Reading mutations in a minibinder for a NifU domain

The target is the NIF system FeS cluster assembly NifU N-terminal domain-containing protein from Mycoplasmatota.

Target sequence: MSHYTQPRYKKNLAGEKFIKYGQTCADYLEFKYTLDENKIINLHFDAKGCAFMIASTDLLIEHFIGKNKEQILNFIDKYENFIKNGGNEQLENELGKLAIFKNVNEHPNRYFCATLFSSAIKEKLNE

Starting binder sequence: SRRQYKELAELLEELVIAAMEEVKEQIEELKKALAQSDPEEREYYRRQIEIKEQQLKELEEMLADVKKRRS

The predicted pose of the binder on its target:
């Protein structure tokens, strides 16, 4: 289970970073990124809390690296809509391992964990 | 593919189990904190334990659903 036990994009972050807290003070997410020619590079996170949060964040970042803001925002919309409504085989293939979160909205605490990063980075990219 | 769906189902089950173990560890740490708390802190720790126990119950239900779908 590499995306939870050995996440690729999780590390200690220094300097300026964006912080989001979960439902309790023990659950939090922080991240930072660099834009180079309107593409995301060096996107990393650190987190404490829910395994769903860590796995979803690592998987989302795997999709975001090298993409521009429009591509990232469009992918987030597909992901969040898929969580609520599912989708066809093409969408499931596009989401890859993120498809495990299908119908997670039926479980509010897991839904919040699975969408914490997507909602946070969407907010920052729209600033 | 059928192989891809099997792999996704296994990943989800493993993730739910990991989340359950994490919540169990959090409950044990909260119980230790409650045992060492001042009287004015005890209600805070009891409420945090209650919240985590409810989360564990929801995860147990989710695990049962995931296993049912795999069978």
């Amino acid at each position: 289970m590499s995306h939870y036990t050995q996440p690729r994009y999780k590390k200690n972050l220094a300097g300026e970073k964006f912080i989001k807290y979960g439902q309790t003070c023990a659950d939090y997410l922080e991240f930072k990124y660099t834009l180079d020619e309107n593409k995301i590079i060096n996107l990393h996170f650190d987190a404490k809390g829910c395994a769903f949060m860590i796995a979803s964040t690592d998987l989302l970042i795997e999709h975001f690296i090298g993409k521009n803001k429009e591509q990232i925002l469009n992918f987030i919309d597909k992901y969040e809509n898929f969580i609520k409504n599912g989708g066809n085989e093409q969408l499931e293939n596009e989401l890859g391992k993120l498809a495990i979160f299908k119908n997670v909205n039926e479980h509010p605490n897991r839904y919040f964990c699975a969408t914490l990063f997507s909602s946070a980075i969407k907010e920052k990219l729209n600033e | 593919s059928r192989r891809q769906y099997k792999e996704l189902a296994e990943l989800l089950e493993e993730l739910v189990i990991a989340a359950m173990e994490e919540v169990k560890e959090q409950i044990e740490e909260l119980k230790k904190a409650l045992a060492q708390s001042d009287p004015e802190e005890r209600e805070y720790y009891r409420r945090q334990i209650e919240i985590k126990e409810q989360q564990l119950k929801e995860l147990e239900e989710m695990l049962a659903d995931v296993k049912k779908r795999r069978s």

All structures and binding outcomes here are computed predictions, not measurements.

Candidate 1 makes the mutations E22A and M62K in the starting binder, the running best for now. Is this a gain or a loss for binding?

Prediction: Seemingly a loss. E22, on the binder's first helix, rests against target G49, while M62, on the second, lies against target F52, H107 and R110. The variant cannot be placed reliably on the target. Lysine may be unwelcome beside the positive R110, but either mutation could be responsible.

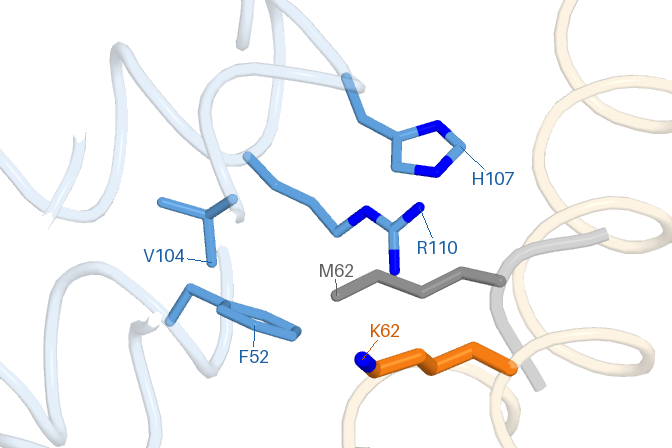
M62K near target F52, V104, H107 and R110, with the old side chain in gray, the new one in orange and target residues in blue. The close-ups each come from a single predicted structure, whose polar contacts are dashed; only those that persist from model to model count as bonds in the text.

Candidate 2 carries L15A. Does it improve binding?

Prediction: No, a large regression. L15, on the first helix, sits in a hydrophobic patch formed by target A51, F52, A55 and F101. With alanine, no dependable binding position emerges, probably because a lone methyl group leaves the patch unfilled.

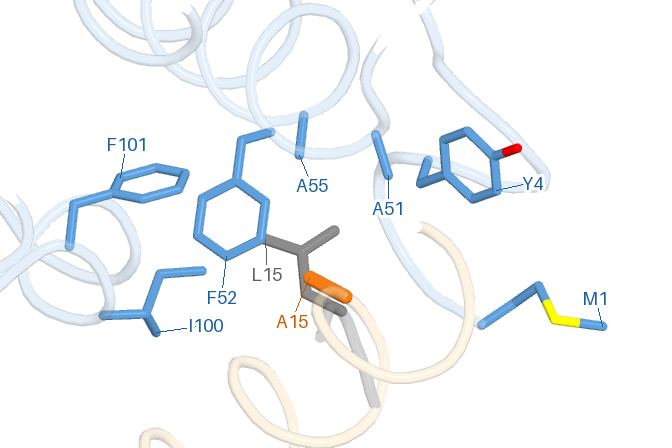
L15A with target A51, F52, A55 and F101.

Candidate 3 combines Y5H and L11E. Do they improve, impair or maintain binding?

Prediction: They likely maintain it. On the first helix, Y5 hydrogen-bonds to target E92, and L11 leans on target K97 and I100. H5 only grazes E92, and E11 only grazes target M1 and I100. The original contacts seem dispensable, but with no gain, the starting binder remains the running best.

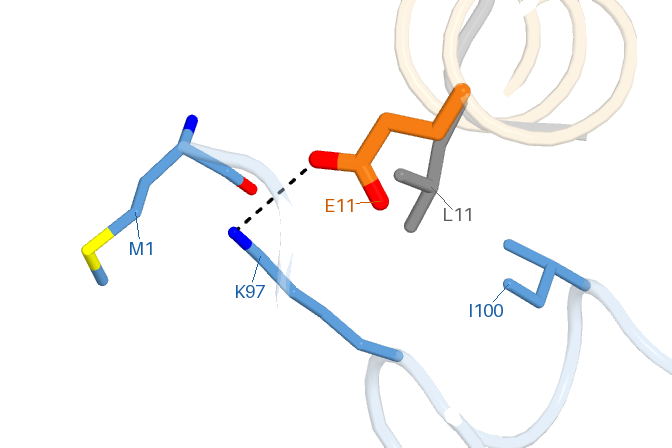
L11E with target M1, K97 and I100.

Candidate 4 introduces E14L and Q48G. What happens to binding?

Prediction: Binding stays put. Position 14, on the first helix, makes no lasting target contact with either side chain. Q48, on the second, merely brushes target T24, and glycine gives that up. Neither appears to contribute much.

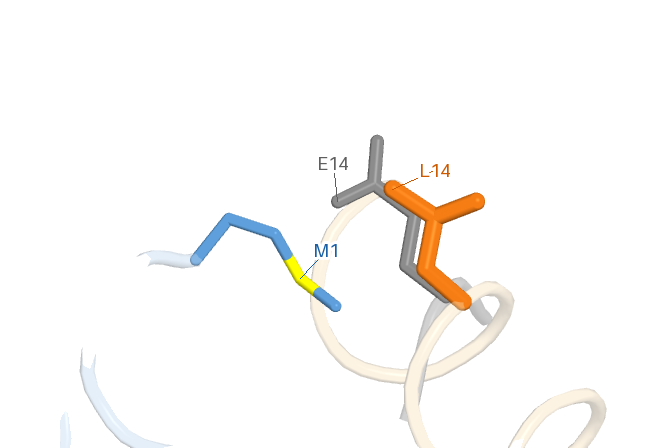
E14L with target M1.

Candidate 5 carries L15S. Is it a gain or a loss?

Prediction: Seemingly a large loss. Leucine's fit against target A51, F52, A55 and F101 gives way to an uncertain placement of the binder. Serine is small and polar, so it probably covers little of the patch, and its hydroxyl would be costly to bury there.

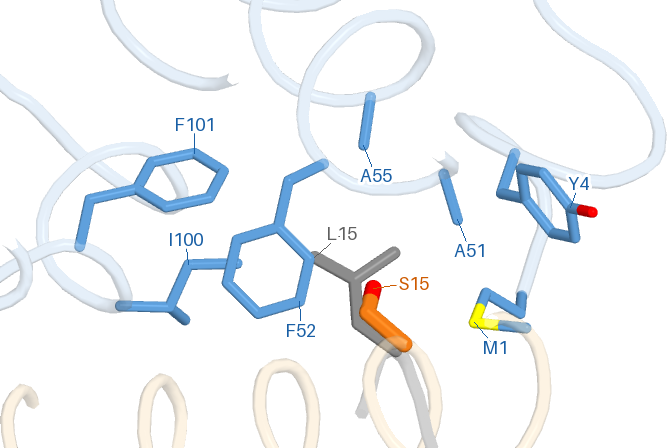
L15S, laid onto the earlier design's pose, with target A51, F52, A55 and F101.

Candidate 6 carries D65E. Is it an improvement?

Prediction: No; binding is neither better nor worse. On the second helix, both aspartate and glutamate just skim target H107. The extra methylene keeps the charge and finds no new partner.

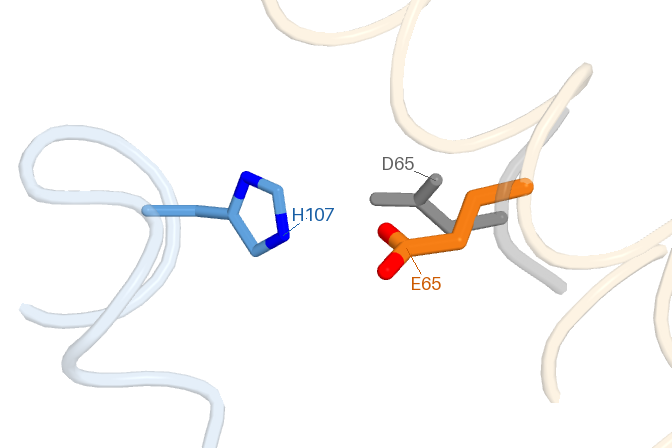
D65E with target H107.

Candidate 7 carries L15H. Does it improve, impair or maintain binding?

Prediction: It likely impairs binding severely, and the model finds no convincing arrangement for the pair. Histidine has bulk, but its flat, polar ring presumably makes a poor substitute for leucine among target A51, F52, A55 and F101.

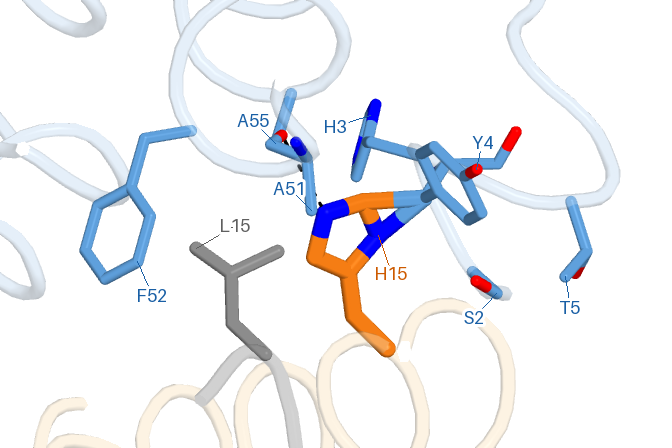
L15H with target Y4, A51, F52 and A55.

Candidate 8 introduces E22Q. What happens to binding?

Prediction: Binding increases, and this becomes the running best. Where E22 only rests against target G49, Q22 hydrogen-bonds to target Y4 and the backbone of G49 and A51, and fits against C50 and A51. Glutamine's amide can donate hydrogen bonds as well as accept them, which a charged glutamate cannot. That probably outweighs the loss of a hydrogen bond from binder E58 to target N109.

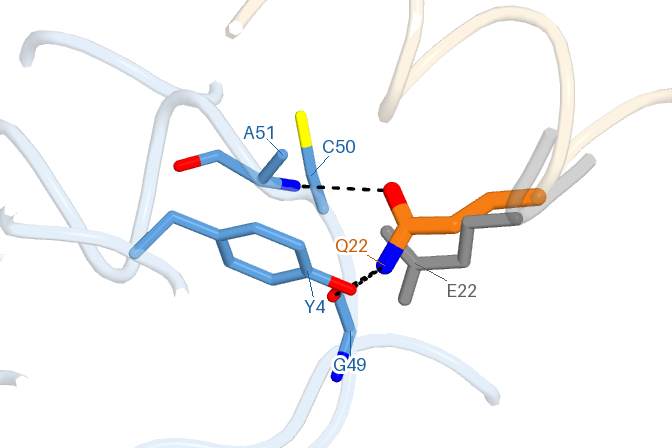
E22Q with target Y4, G49, C50 and A51.

Candidate 9 adds L15A and E58D to the running best, which now includes E22Q. Gain or loss?

Prediction: Seemingly a large loss, with no reliable placement. Beforehand, L15 contacts target F52, A55 and F101, while E58, on the second helix, is only loosely near target H107 and N109. L15A is the likelier cause, given its earlier result alone.

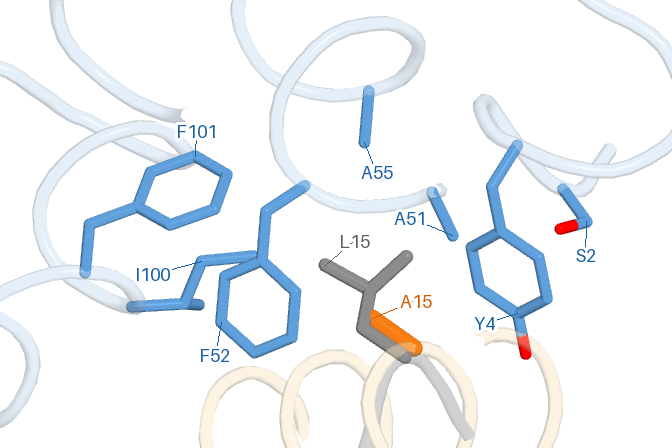
L15A with target A51, F52, A55 and F101.

Candidate 10 tries L15S in the presence of Q22. Does it improve on the running best?

Prediction: No, a large regression. The binder's position again becomes uncertain without leucine against target F52, A55 and F101. The hydrogen bonds available to Q22 apparently cannot make up for that hydrophobic contact.

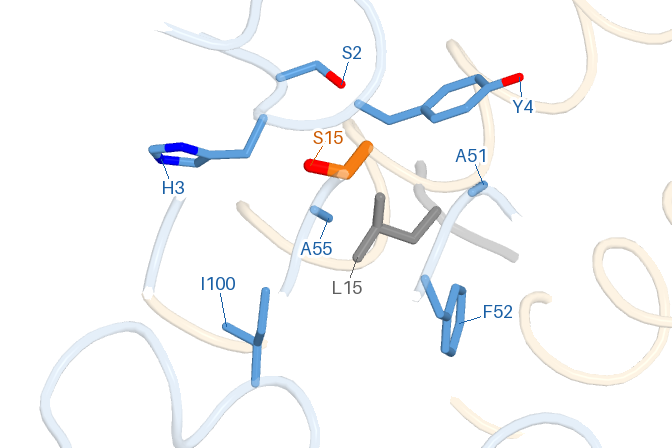
L15S with target A51, F52, A55 and I100.

Candidate 11 combines L11E and L12Q. Do they improve, impair or maintain binding?

Prediction: They likely impair it. Position 11 leaves target K97 and I100 for glancing contact with the target's N-terminus. Q12 stays against target I100 and hydrogen-bonds to its backbone, but loses leucine's contact with F52. Binder V16 also loses F52, and binder M62 loses target R110. New hydrogen bonds from binder Q55 and E58 to target R110 and N109 do not rescue the result. Thinner nonpolar contact may be the cost, though neither mutation is tested alone.

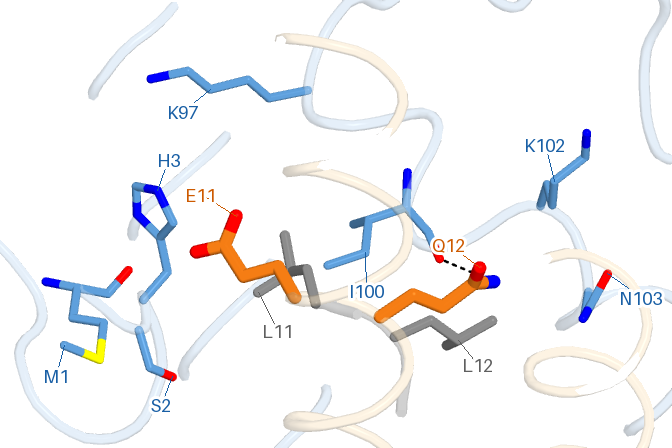
L11E and L12Q with target M1, S2, H3, K97 and I100.

Candidate 12 introduces L15F and M62H. What happens to binding?

Prediction: Binding decreases sharply, and no trustworthy complex emerges. L15 and M62 both contact target F52, from different helices. Replacing both with rigid rings may spoil the fit around it, but their separate effects are unknown here.

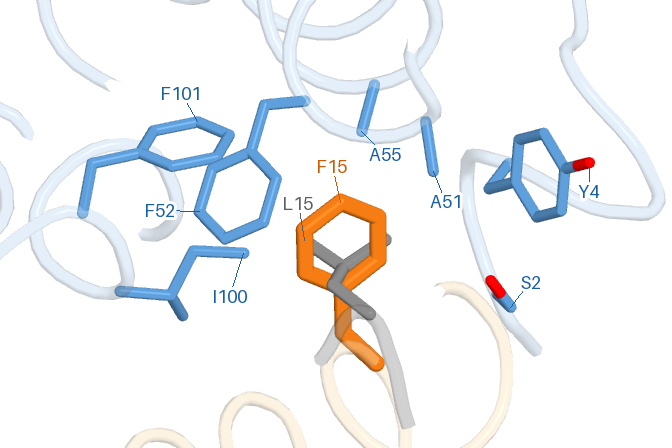
L15F with target A51, F52, A55 and F101.

Candidate 13 combines L12R and M62Y. Is this a gain or a loss?

Prediction: Seemingly a gain, and both mutations join E22Q in the running best. R12 gives up leucine's contact with target F52, but lies along I100 and hydrogen-bonds to the backbone of I100 and K102. Y62 keeps methionine's contacts with target F52, H107 and R110 and adds V104. Nearby, binder L15 regains target A51, while binder L11 exchanges target I100 for M1. Arginine's reach and tyrosine's broad ring could both help, so the credit belongs to the pair.

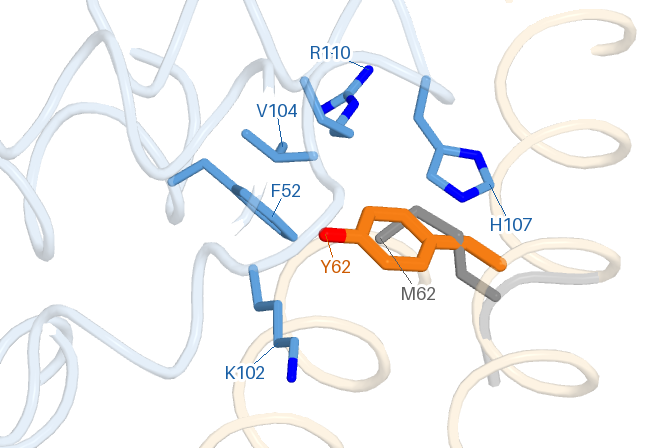
M62Y with target F52, V104, H107 and R110.

Candidate 14 carries A18I. Does it improve binding?

Prediction: No; binding is neither better nor worse. A18, on the first helix, contacts target Y4, and isoleucine reaches A51 as well. There seems to be room for the larger side chain but no reward, so A18 stays.

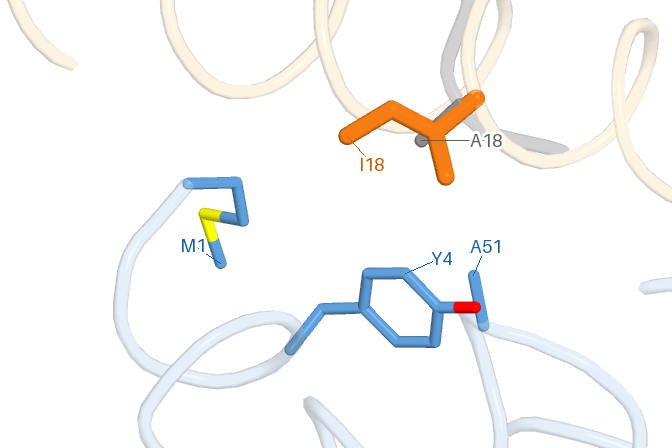
A18I with target M1, Y4 and A51.

Candidate 15 carries Y62F. Does it improve, impair or maintain binding?

Prediction: It likely impairs binding severely. Phenylalanine retains the contacts with target F52, V104, H107 and R110 and adds N103. Elsewhere, binder R69 comes close to the similarly positive target K102, and binder L11 loses target K97. These shifts do not readily explain so large a drop. Tyrosine's hydroxyl appears to matter, although no hydrogen bond is seen for it.

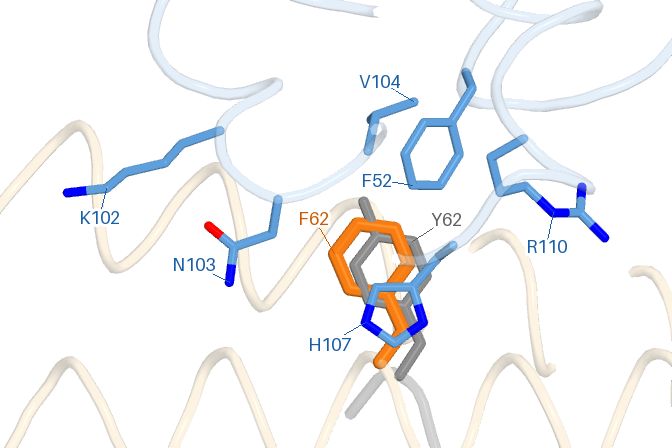
Y62F with target F52, N103, V104, H107 and R110.

Candidate 16 introduces L15F by itself. What happens to binding?

Prediction: Binding decreases. F15 keeps target A51, F52, A55 and F101 and reaches I100, but binder V16 loses target F52 and binder A18 loses target Y4. The larger ring may displace the first helix, and the contacts gained toward the binder's N-terminus do not compensate.

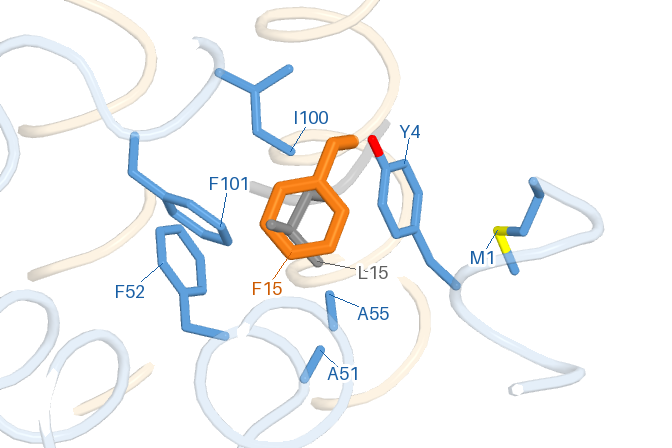
L15F with target A51, F52, A55, I100 and F101.

Candidate 17 carries L15V. Gain or loss?

Prediction: Seemingly a loss. Valine still meets target A51, F52 and A55 but falls short of F101. Taken with the other substitutions here, this suggests that the patch needs leucine's length and shape as well as its hydrophobicity.

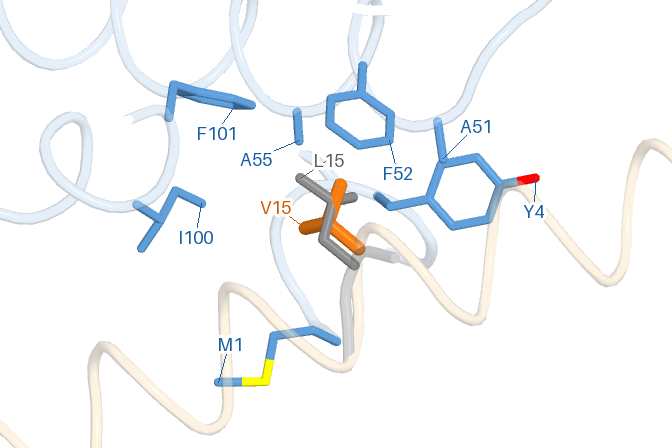
L15V with target A51, F52, A55 and F101.

Candidate 18 combines Q55D and D65Q, both on the second helix. Do they improve binding?

Prediction: Yes, an improvement, and both enter the running best. Q55 has only faint contact with target T24, N109 and R110, whereas D55 hydrogen-bonds to N109 and forms a salt bridge with R110. D65 sits near the negative target E106, whereas neutral Q65 hydrogen-bonds to E106 and H107. Better charge matching plausibly explains the gain, and would fit the lack of benefit from D65E, but the mutations' shares cannot be separated.

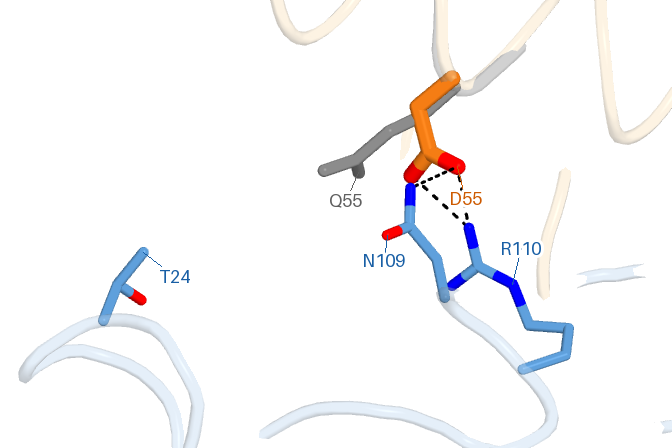
Q55D with target T24, N109 and R110.

Candidate 19 combines Q26R and P39G. Do they improve, impair or maintain binding?

Prediction: They likely maintain it. Neither position 26, on the first helix, nor position 39, on the second, has sustained contact with the target before or after. The mutations are not kept.

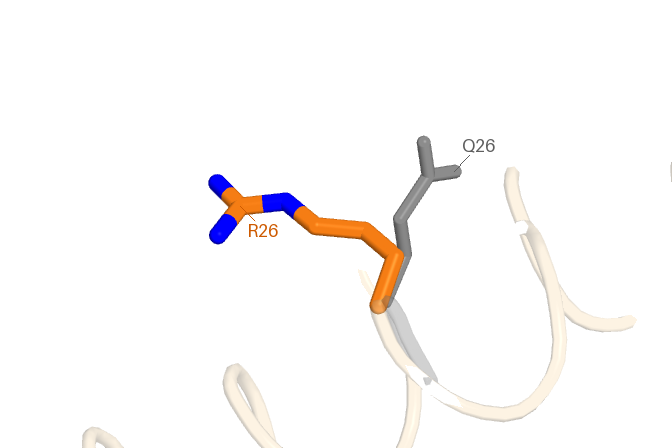
Q26R, with no target residue close enough to be drawn.

The overall best is candidate 18, carrying L12R, E22Q, Q55D, M62Y and D65Q. It is predicted to bind far better than the starting binder, with a confidently modelled interface.

Final binder sequence: SRRQYKELAELREELVIAAMEQVKEQIEELKKALAQSDPEEREYYRRQIEIKEQDLKELEEYLAQVKKRRS

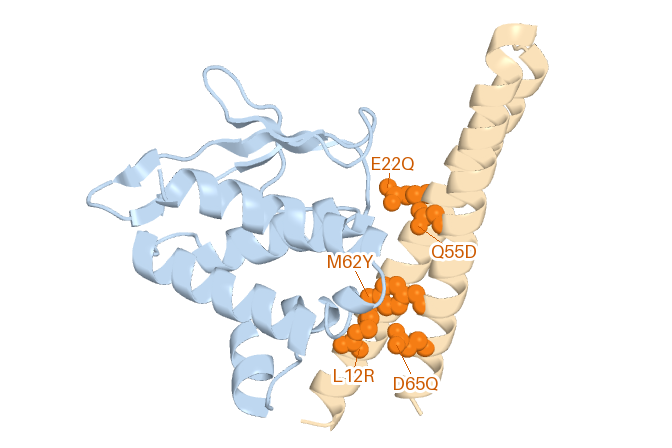
The whole final complex, with the target in pale blue, the binder in pale orange and side chains that differ from the start as orange spheres.

What does this target want from a binder? The predictions favor leucine at binder position 15, filling the patch of target A51, F52, A55 and F101, with binder V16 and A19 also covering F52. They favor tyrosine at 62, against target F52, V104, H107 and R110, with binder L59 alongside R110.

Around these, the predictions favor well-matched polar groups. Glutamine at 22 engages target Y4 and the backbone of G49 and A51. Arginine at 12, introduced together with Y62, reaches the backbone of target A99 and I100 in the final model. Aspartate at 55 and glutamine at 65, supported as a pair, meet target N109 and R110, and E106 and H107, respectively.

The predictions argue against smaller, polar or aromatic replacements for binder L15, against phenylalanine at 62 and, more tentatively, against lysine or histidine at 62 or an acid at 65. Extra bulk at 18 and the tested mutations away from the interface bring no predicted benefit.